# Designing a minibinder for a BrnT family toxin from Caulobacterales

Target sequence: MKVGFDPGKDASNRAKHGLSLADADLGDWKAAFIALDDRRDYGEFRWYAYLPIDGRVHVAIYTERGDVTWMISLRRANAREVRKYDELRRR

Starting binder sequence: QKTKKEKLIKFLAVAKEIAKKLGSKTLLKMVNQVSRPLEKGGIILNNKAVRQKLLDQIDKEIEKQ

Computed backbone of the complex, before any changes:
């Protein structure tokens, strides 16, 4: 898949979370649970996803720009979020 | 779950045709922004919110006519 991001955001994400935004390309998007953030008018669709990467659930914030998945934030899921992901999978 | 995904796909096809008839690049972009996550195979948790956001934009585009 095509992944894009702002280099400044990537540097910040690496500093905060120890992950490159490019790592989203390694995700198992077929197993992702995705929600639209509809609480604000961003002028575009902004998504957040519970995304498995190498068997570990992550939280990805992103938008779609043409055929590019434009990454905003990527971090490991906390314990509560992992439990939520597991609950969603069992449905 | 399949039924919800299928209904959203059908809705997107209609929204795409409306965008073409209205000549709305904005609406076409928004349709693509929903189609792309679905093409990846993921599950969208708040389909109603997605449909409503598209319907709101359709209404805006029609008012411009």
């Amino acid at each position: 898949m095509k992944v894009g991001f702002d280099p400044g955001k990537d540097a910040s994400n690496r500093a905060k979370h120890g992950l490159s935004l490019a790592d989203a390309d390694l995700g198992d998007w077929k197993a992702a649970f995705i929600a639209l953030d509809d609480r604000r008018d961003y002028g575009e669709f902004r998504w957040y996803a519970y995304l498995p990467i190498d068997g570990r659930v992550h939280v990805a914030i992103y938008t779609e720009r043409g055929d590019v998945t434009w990454m905003i934030s990527l971090r490991r899921a906390n314990a509560r979020e992992v439990r939520k992901y597991d609950e969603l999978r069992r449905r | 779950q399949k039924t919800k995904k299928e209904k959203l796909i059908k809705f997107l096809a209609v929204a795409k045709e409306i965008a073409k008839k209205l000549g709305s690049k904005t609406l076409l972009k928004m349709v693509n922004q929903v189609s792309r996550p679905l093409e990846k195979g993921g599950i969208i948790l708040n389909n109603k919110a997605v449909r409503q956001k598209l319907l709101d934009q359709i209404d805006k585009e029609i008012e411009k006519q």

The structures and outcomes here are computed rather than measured, with each effect judged by comparing predicted interfaces.

## 1. Arg36→Lys

What happens when Arg36, in the binder's second helix, becomes lysine?

The mutant scores below the starting design and is dropped. Arginine forms a salt bridge with the target's Glu64 and hydrogen-bonds to Thr69 and the backbone of Gly66 and Asp67. Lysine moves the salt bridge to Asp67 and loses those hydrogen bonds, while binder Asn32 lets go of Gly66. In this design, at least, a single amino group seems a poor substitute for arginine's broad guanidinium group.

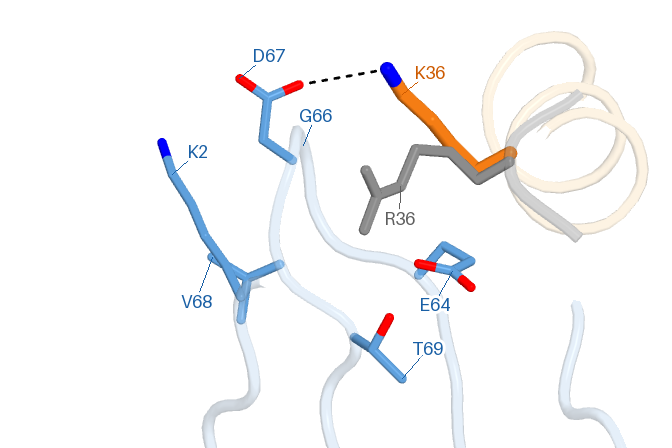
Arg36→Lys near target Glu64, Gly66, Asp67 and Thr69, with the old side chain gray, the new one orange and target residues blue. Throughout, dashed lines are the polar contacts of just the one model drawn; the text counts only contacts that most of the models share.

## 2. Asn46→Asp

How does the binder fare with Asn46→Asp, in the loop after its second helix?

It scores above the starting design and becomes the best design so far. Aspartate stays against the target's Ala35, though it gives up asparagine's contacts with Leu36 in this model. The gain may be indirect: binder Gln33 adds hydrogen bonds to target Glu44 and Thr63, and binder Val50 reaches target Phe45.

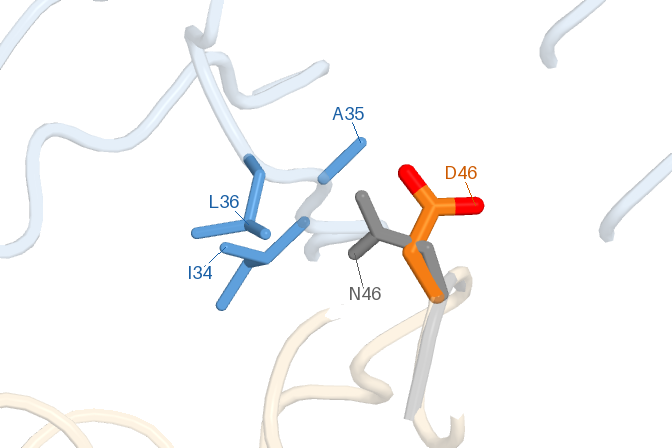
Asn46→Asp beside target Ile34, Ala35 and Leu36.

## 3. Gln1→Arg, Arg36→Met, Lys40→Ser

What follows from Gln1→Arg at the binder's N-terminus, with Arg36→Met and Lys40→Ser in its second helix?

The mutant scores below the best design so far. Arg36 and Lys40 both formed salt bridges with the target's Glu64 and hydrogen bonds with Thr69. Methionine keeps only nonpolar contact, and serine merely grazes the surface. Position 1 hardly meets the target either way. Leaving Glu64 without either positive partner is a plausible cause, though the substitutions are not separated.

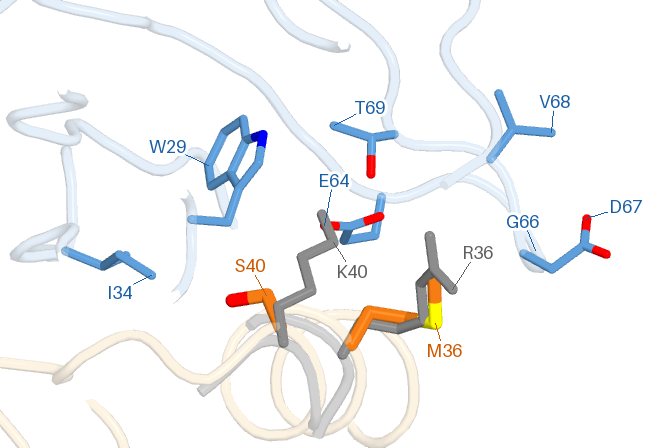
Arg36→Met and Lys40→Ser near target Trp29, Glu64, Asp67 and Thr69.

## 4. Ile43→Leu, Ile44→Met, Lys53→Ile

What is the effect of Ile43→Leu and Ile44→Met in the binder's loop, plus Lys53→Ile in its third helix?

Together they score far below the best design so far. The three positions keep their partners, the target's Phe33, Trp47 and Phe45 respectively, so direct contacts explain little. Elsewhere, binder Gln33 loses hydrogen bonds to target Glu44 and Trp47, and binder Asn32 loses its bond to Gly66. The new shapes may shift how the second helix sits.

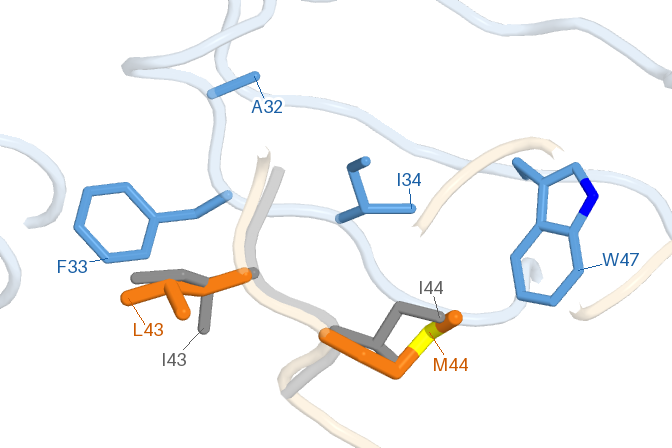
Ile43→Leu and Ile44→Met beside target Ala32, Phe33, Ile34 and Trp47.

## 5. Met30→Leu

Where does Met30→Leu, in the second helix, leave the binder?

It ends up scoring far below the best design so far. Leucine still lies against the target's Phe45 and also touches Glu44, but binder Gln33 loses its hydrogen bond to Glu44. Methionine's flexible, unbranched chain may fit beside the aromatic ring in a way that branched leucine cannot.

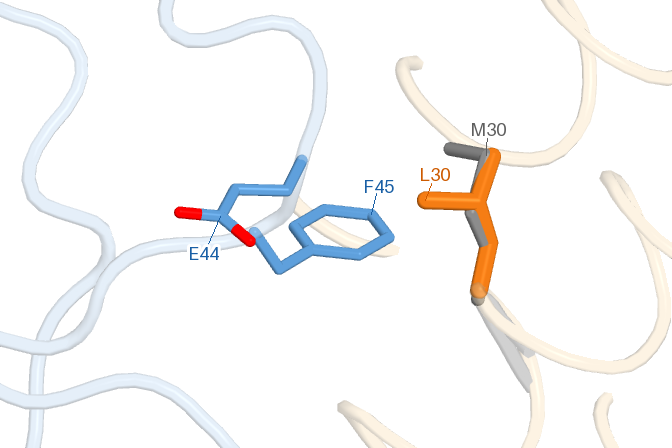
Met30→Leu next to target Glu44 and Phe45.

## 6. Gln33→Gly, Val34→Ala, Pro37→Leu

How does the binder's second helix respond to Gln33→Gly, Val34→Ala and Pro37→Leu?

This mutant scores far below the best design so far. Glutamine hydrogen-bonded to the target's Glu44 and Thr63 and to the backbone of Phe45 and Glu64, and glycine makes none of these bonds. Ala34 still meets target Phe45 and Trp47, while Leu37 keeps Trp47 and trades Glu64 for Ile34. The lost glutamine network is the leading suspect, although any of the three could contribute.

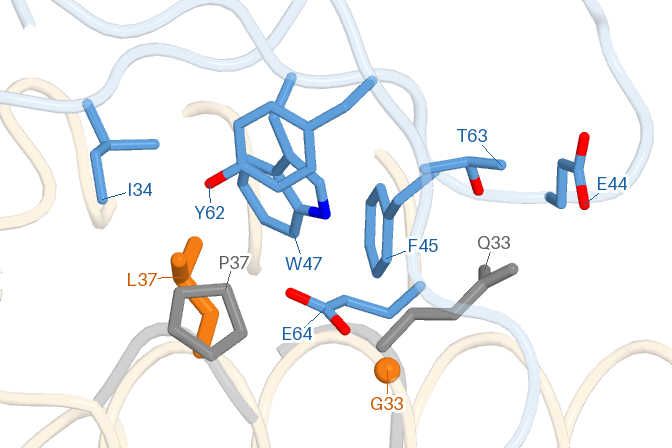
Gln33→Gly and Pro37→Leu among target Ile34, Glu44, Phe45, Trp47, Thr63 and Glu64.

## 7. Arg36→Thr, Leu54→Val

What comes of pairing Arg36→Thr with Leu54→Val in the binder's third helix?

The pair scores far below the best design so far. Threonine touches the target's Glu64 but makes none of arginine's polar bonds. Valine, shorter than leucine, only brushes target Phe45, and binder Val50 loses that ring too. Polar and hydrophobic contacts thin out together, so either substitution could be responsible.

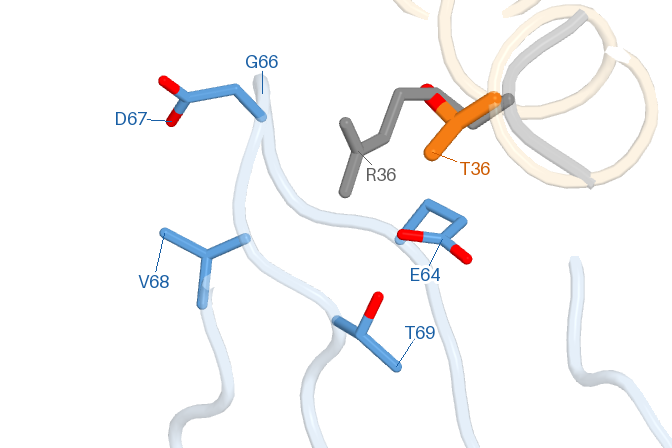
Arg36→Thr near target Glu64, Gly66, Asp67 and Thr69.

## 8. Gln33→His, Leu45→Val

How do Gln33→His in the second helix and Leu45→Val in the loop affect the binder?

They leave it scoring far below the best design so far. Of glutamine's hydrogen bonds, histidine keeps only the one to the backbone of target Glu64. Val45 retains leucine's contacts with target Phe33, Ile34 and Leu88 and adds Ala35. That points toward position 33, where a rigid ring probably cannot place its donors and acceptors as a flexible amide does.

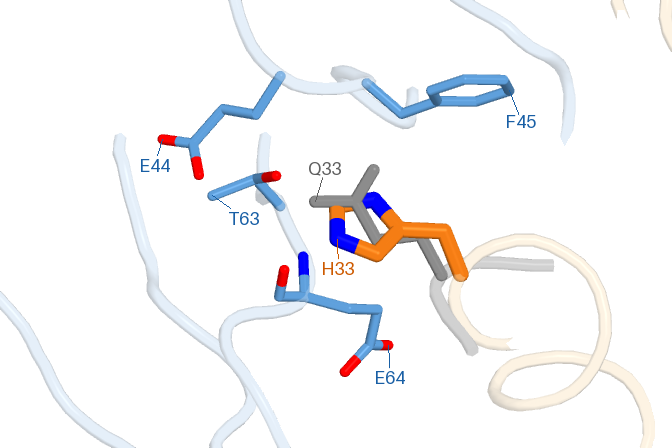
Gln33→His with target Glu44, Phe45, Thr63 and Glu64.

## 9. Val34→Glu, Arg36→Leu

What happens with Val34→Glu and Arg36→Leu, both in the binder's second helix?

The mutant scores far below the best design so far, and its placement on the target is too uncertain to read new contacts from. Val34 had rested against the target's Phe45 and Trp47, where a buried carboxylate would probably be costly. Leucine also cannot pair with target Glu64 as arginine did.

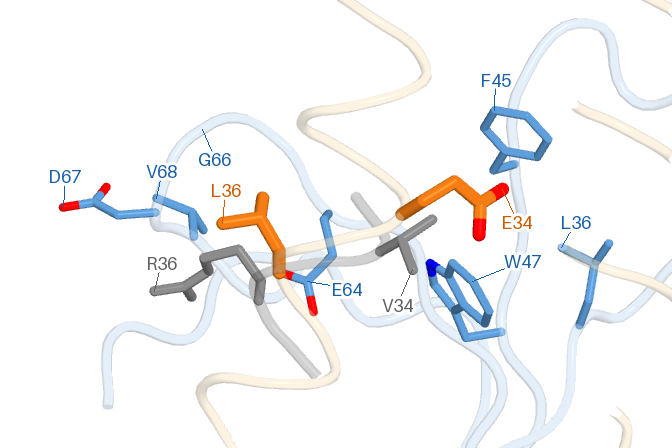
Val34→Glu and Arg36→Leu near target Phe45, Trp47, Glu64 and Asp67.

## 10. Lys29→Met, Ile43→Thr

What do Lys29→Met in the binder's second helix and Ile43→Thr in its loop do?

The mutant scores above the best design so far and takes its place, keeping Asp46. Methionine gives up lysine's salt bridge with the target's Glu44. Threonine, β-branched like isoleucine and suited to an extended chain, preserves the backbone hydrogen bonds to target Ala32 and Ile34 and the contact with Phe33. Binder Leu45 gains contact with Ile34, but the contacts do not clearly explain the gain or assign it to either substitution.

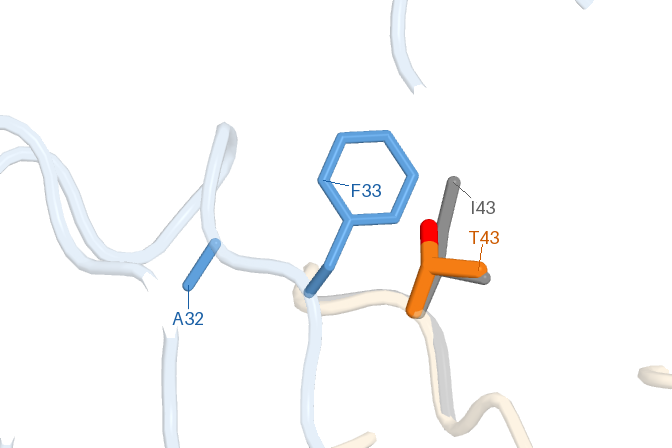
Ile43→Thr beside target Ala32 and Phe33.

## 11. Gly42→Lys, Ile44→Val

How does the binder's loop take Gly42→Lys together with Ile44→Val?

The result scores far below the best design so far. Where glycine only skimmed the target, lysine lies against Trp29 and forms a salt bridge with Glu64. Binder Arg36 meanwhile loses its own bridge to Glu64, so the new charge may compete with an existing one. Val44 keeps target Trp47 and adds Ile34, though its smaller size could also matter.

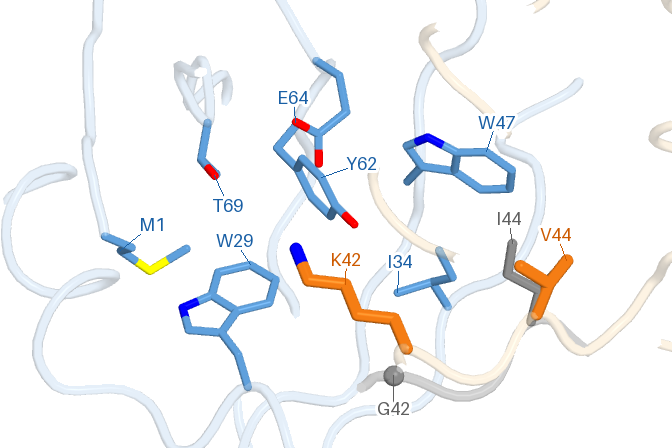
Gly42→Lys and Ile44→Val near target Trp29, Ile34, Trp47 and Glu64.

## 12. Gly41→Glu

What does Gly41→Glu, just past the second helix, do for the binder?

This mutant scores below the best design so far. Glutamate rests against the target's Lys30, which glycine only grazed, but forms no salt bridge. The contacts do not explain the drop. Glycine may allow a backbone turn here that other residues find strained.

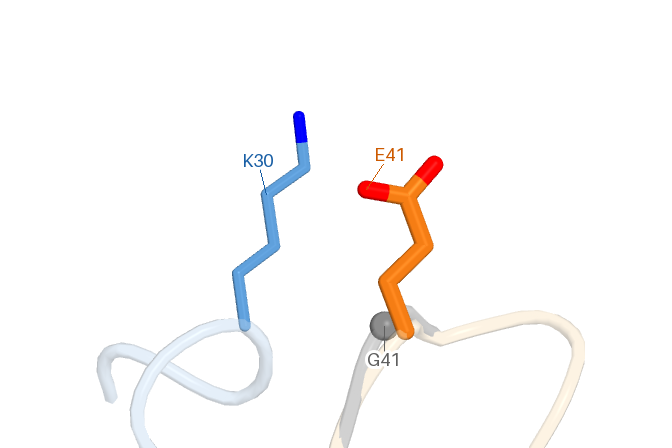
Gly41→Glu beside target Lys30.

## 13. Met30→Ala

What if the binder's Met30 is shortened to alanine?

The mutant scores below the best design so far. Alanine still touches the target's Phe45, but binder Val50 loses that ring, and binder Gln33 loses its hydrogen bond to target Glu44, as it did with Leu30. With both a branched and a small replacement falling short, methionine's length and flexibility appear to suit this spot.

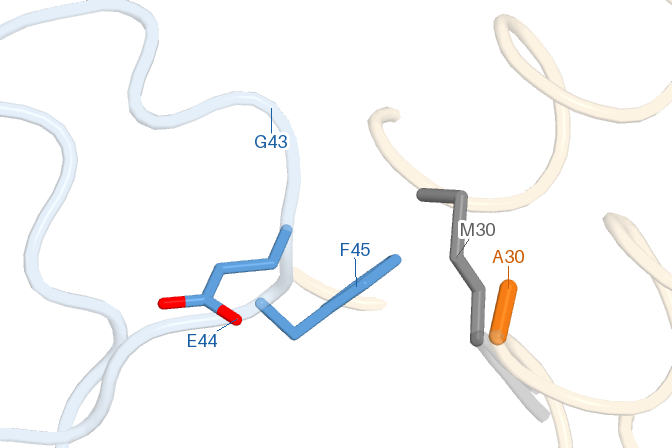
Met30→Ala near target Gly43, Glu44 and Phe45.

## 14. Leu45→Thr, Arg51→Ile

How does Leu45→Thr in the binder's loop fare alongside Arg51→Ile in its third helix?

The mutant scores about level with the best design so far and is not kept. Threonine preserves contact with the target's Phe33 and Leu88 and the backbone pairing with Ile34. It exchanges leucine's nonpolar contact with Ile34 for a side-chain hydrogen bond to that residue's backbone, perhaps an even trade. Position 51 has no lasting contact with the target in either form.

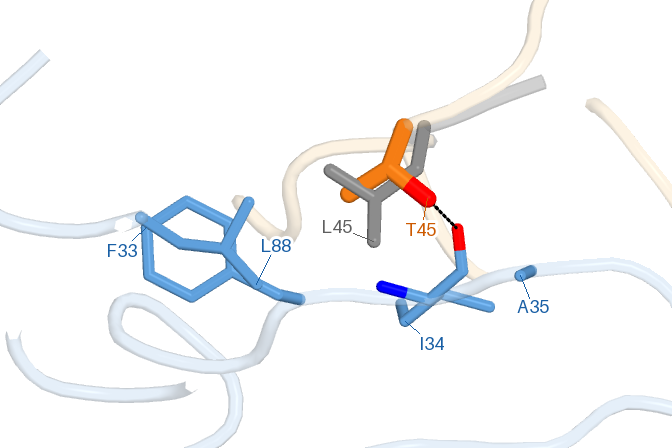
Leu45→Thr with target Phe33, Ile34, Ala35 and Leu88.

## 15. Arg36→Leu, Leu45→Met

What is the result of combining the binder substitutions Arg36→Leu and Leu45→Met?

The combination scores far below the best design so far. Met45 keeps leucine's partners and extends to the target's Ala35 and Tyr50. Leu36, however, loses the salt bridge to target Glu64 and the bonds to the Gly66 and Asp67 backbone, and binder Asn32 also releases Gly66. Either the wider nonpolar contact fails to repay these losses, or methionine is itself a poor fit.

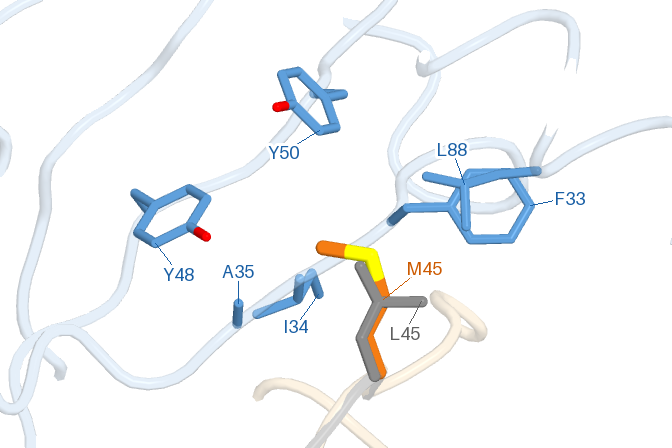
Leu45→Met among target Phe33, Ile34, Ala35, Tyr50 and Leu88.

## 16. Arg36→Lys, Ile44→Met, Asp46→Gly

How does a binder carrying Arg36→Lys, Ile44→Met and Asp46→Gly compare?

It scores far below the best design so far. Lys36 touches the target's Glu64 without a salt bridge, and Met44 stays on target Trp47. Asp46, which in the current design meets target Ala35 and Leu36 and hydrogen-bonds to the Leu36 backbone, gives way to a glycine that holds neither. Lys36 was unfavorable alone, and a looser loop may add to the cost.

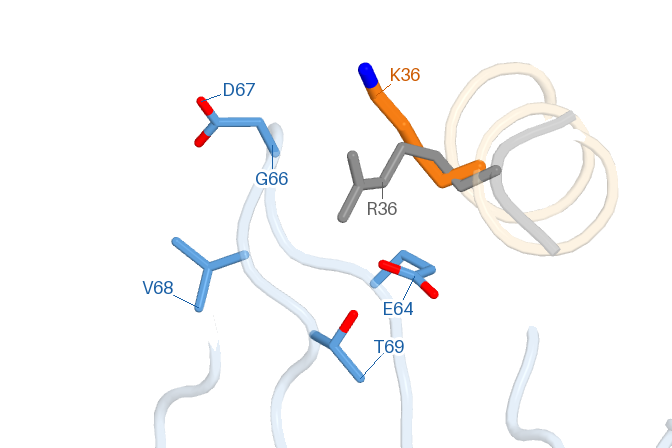
Arg36→Lys near target Glu64, Gly66, Asp67 and Thr69.

## 17. Gly42→Val, Leu45→Thr, Asn47→Thr

What follows from Gly42→Val and Leu45→Thr in the binder's loop, with Asn47→Thr at the start of its third helix?

The mutant scores above the best design so far, and all three substitutions are carried forward. Valine settles against the target's Trp29, Ala32 and Ile34, a hydrophobic patch that glycine only skimmed, and binder Pro37 and Ile44 also gain contact with Ile34. Thr45 again hydrogen-bonds to the Ile34 backbone, while position 47 stays off the target. Since Thr45 was part of a neutral pair earlier, Val42 is a plausible source of the gain, but it is not tested alone.

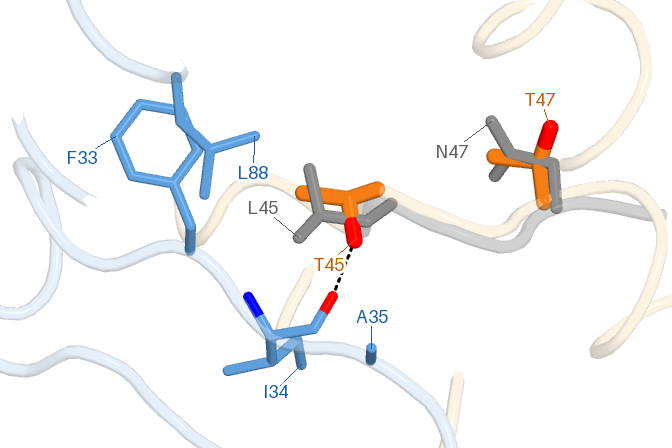
Leu45→Thr and Asn47→Thr near target Phe33, Ile34, Ala35 and Leu88.

## 18. Thr26→Lys, Arg36→Ala

What happens when the binder's second helix takes Thr26→Lys and Arg36→Ala?

The mutant scores about the same as the best design so far, which stays in place. Lys26 makes fuller contact with the target's Gly43 than threonine did. Alanine touches target Glu64 but loses arginine's salt bridge and hydrogen bonds, so these are not indispensable. Lys26 may compensate, alanine may stabilize the helix, or the revised loop may make the binder less reliant on Arg36.

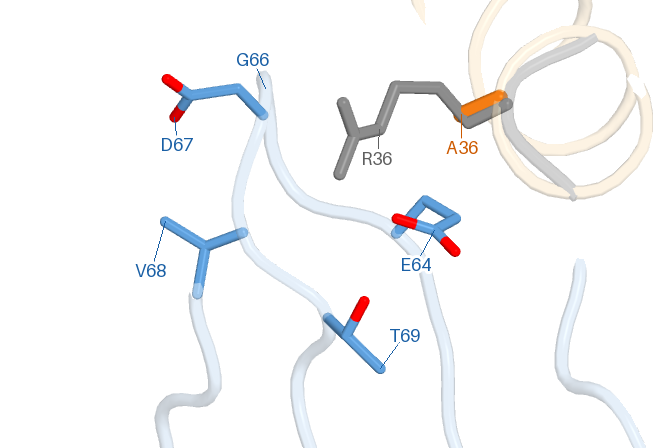
Arg36→Ala near target Glu64, Gly66, Asp67 and Thr69.

## 19. Asp59→Glu

What is the effect of Asp59→Glu in the binder's third helix?

The mutant scores on a par with the best design so far and is not adopted. Neither side chain makes a persistent contact with the target and the charge is unchanged, which probably explains why so little happens.

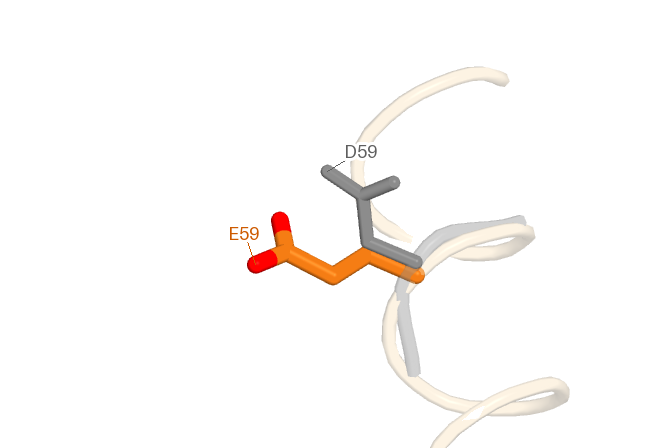
Asp59→Glu, with no target residue close enough to be drawn.

## The resulting design

The best design overall is mutant 17, which carries Lys29→Met, Gly42→Val, Ile43→Thr, Leu45→Thr, Asn46→Asp and Asn47→Thr. It scores far above the starting design, and its interface is predicted with confidence.

Final binder sequence: QKTKKEKLIKFLAVAKEIAKKLGSKTLLMMVNQVSRPLEKGVTITDTKAVRQKLLDQIDKEIEKQ

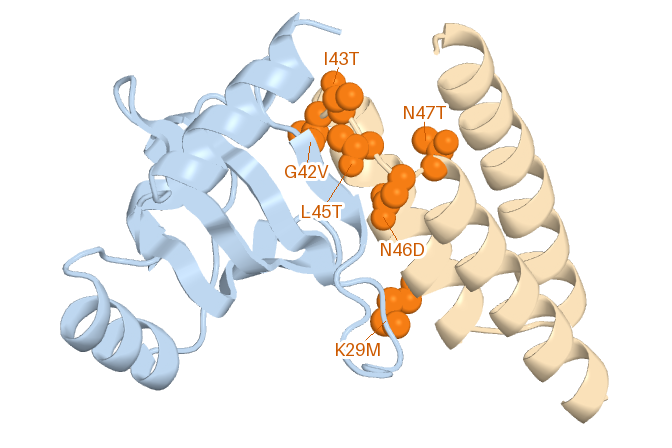
The whole final complex, with the target pale blue, the binder pale orange and side chains that differ from the start as orange spheres.

## What this target wants from a binder

The predictions favor hydrophobic cover for the target's Phe45 and Trp47, supplied by binder Met30, Val34, Pro37, Ile44, Val50 and Leu54. Shape matters, since methionine does better than leucine or alanine at position 30. Beside this patch, they favor glutamine at binder position 33, hydrogen-bonding to target Glu44, Thr63 and nearby backbone.

They also favor a loop that pairs backbone to backbone with target Ala32 and Ile34. The best version has a compact hydrophobic valine at binder position 42, threonines at 43 and 45, and aspartate at 46. Around target Glu64, binder Arg36 and Lys40 provide positive charge, though alanine at 36 is tolerated alongside Lys26 in the final design.

The predictions argue against replacing binder Gly41 with glutamate or Arg36 with lysine. More tentatively, because these substitutions came in groups, they argue against disturbing Gln33, burying a charge at 34, shortening Leu54, or adding a lysine at 42 that competes for target Glu64.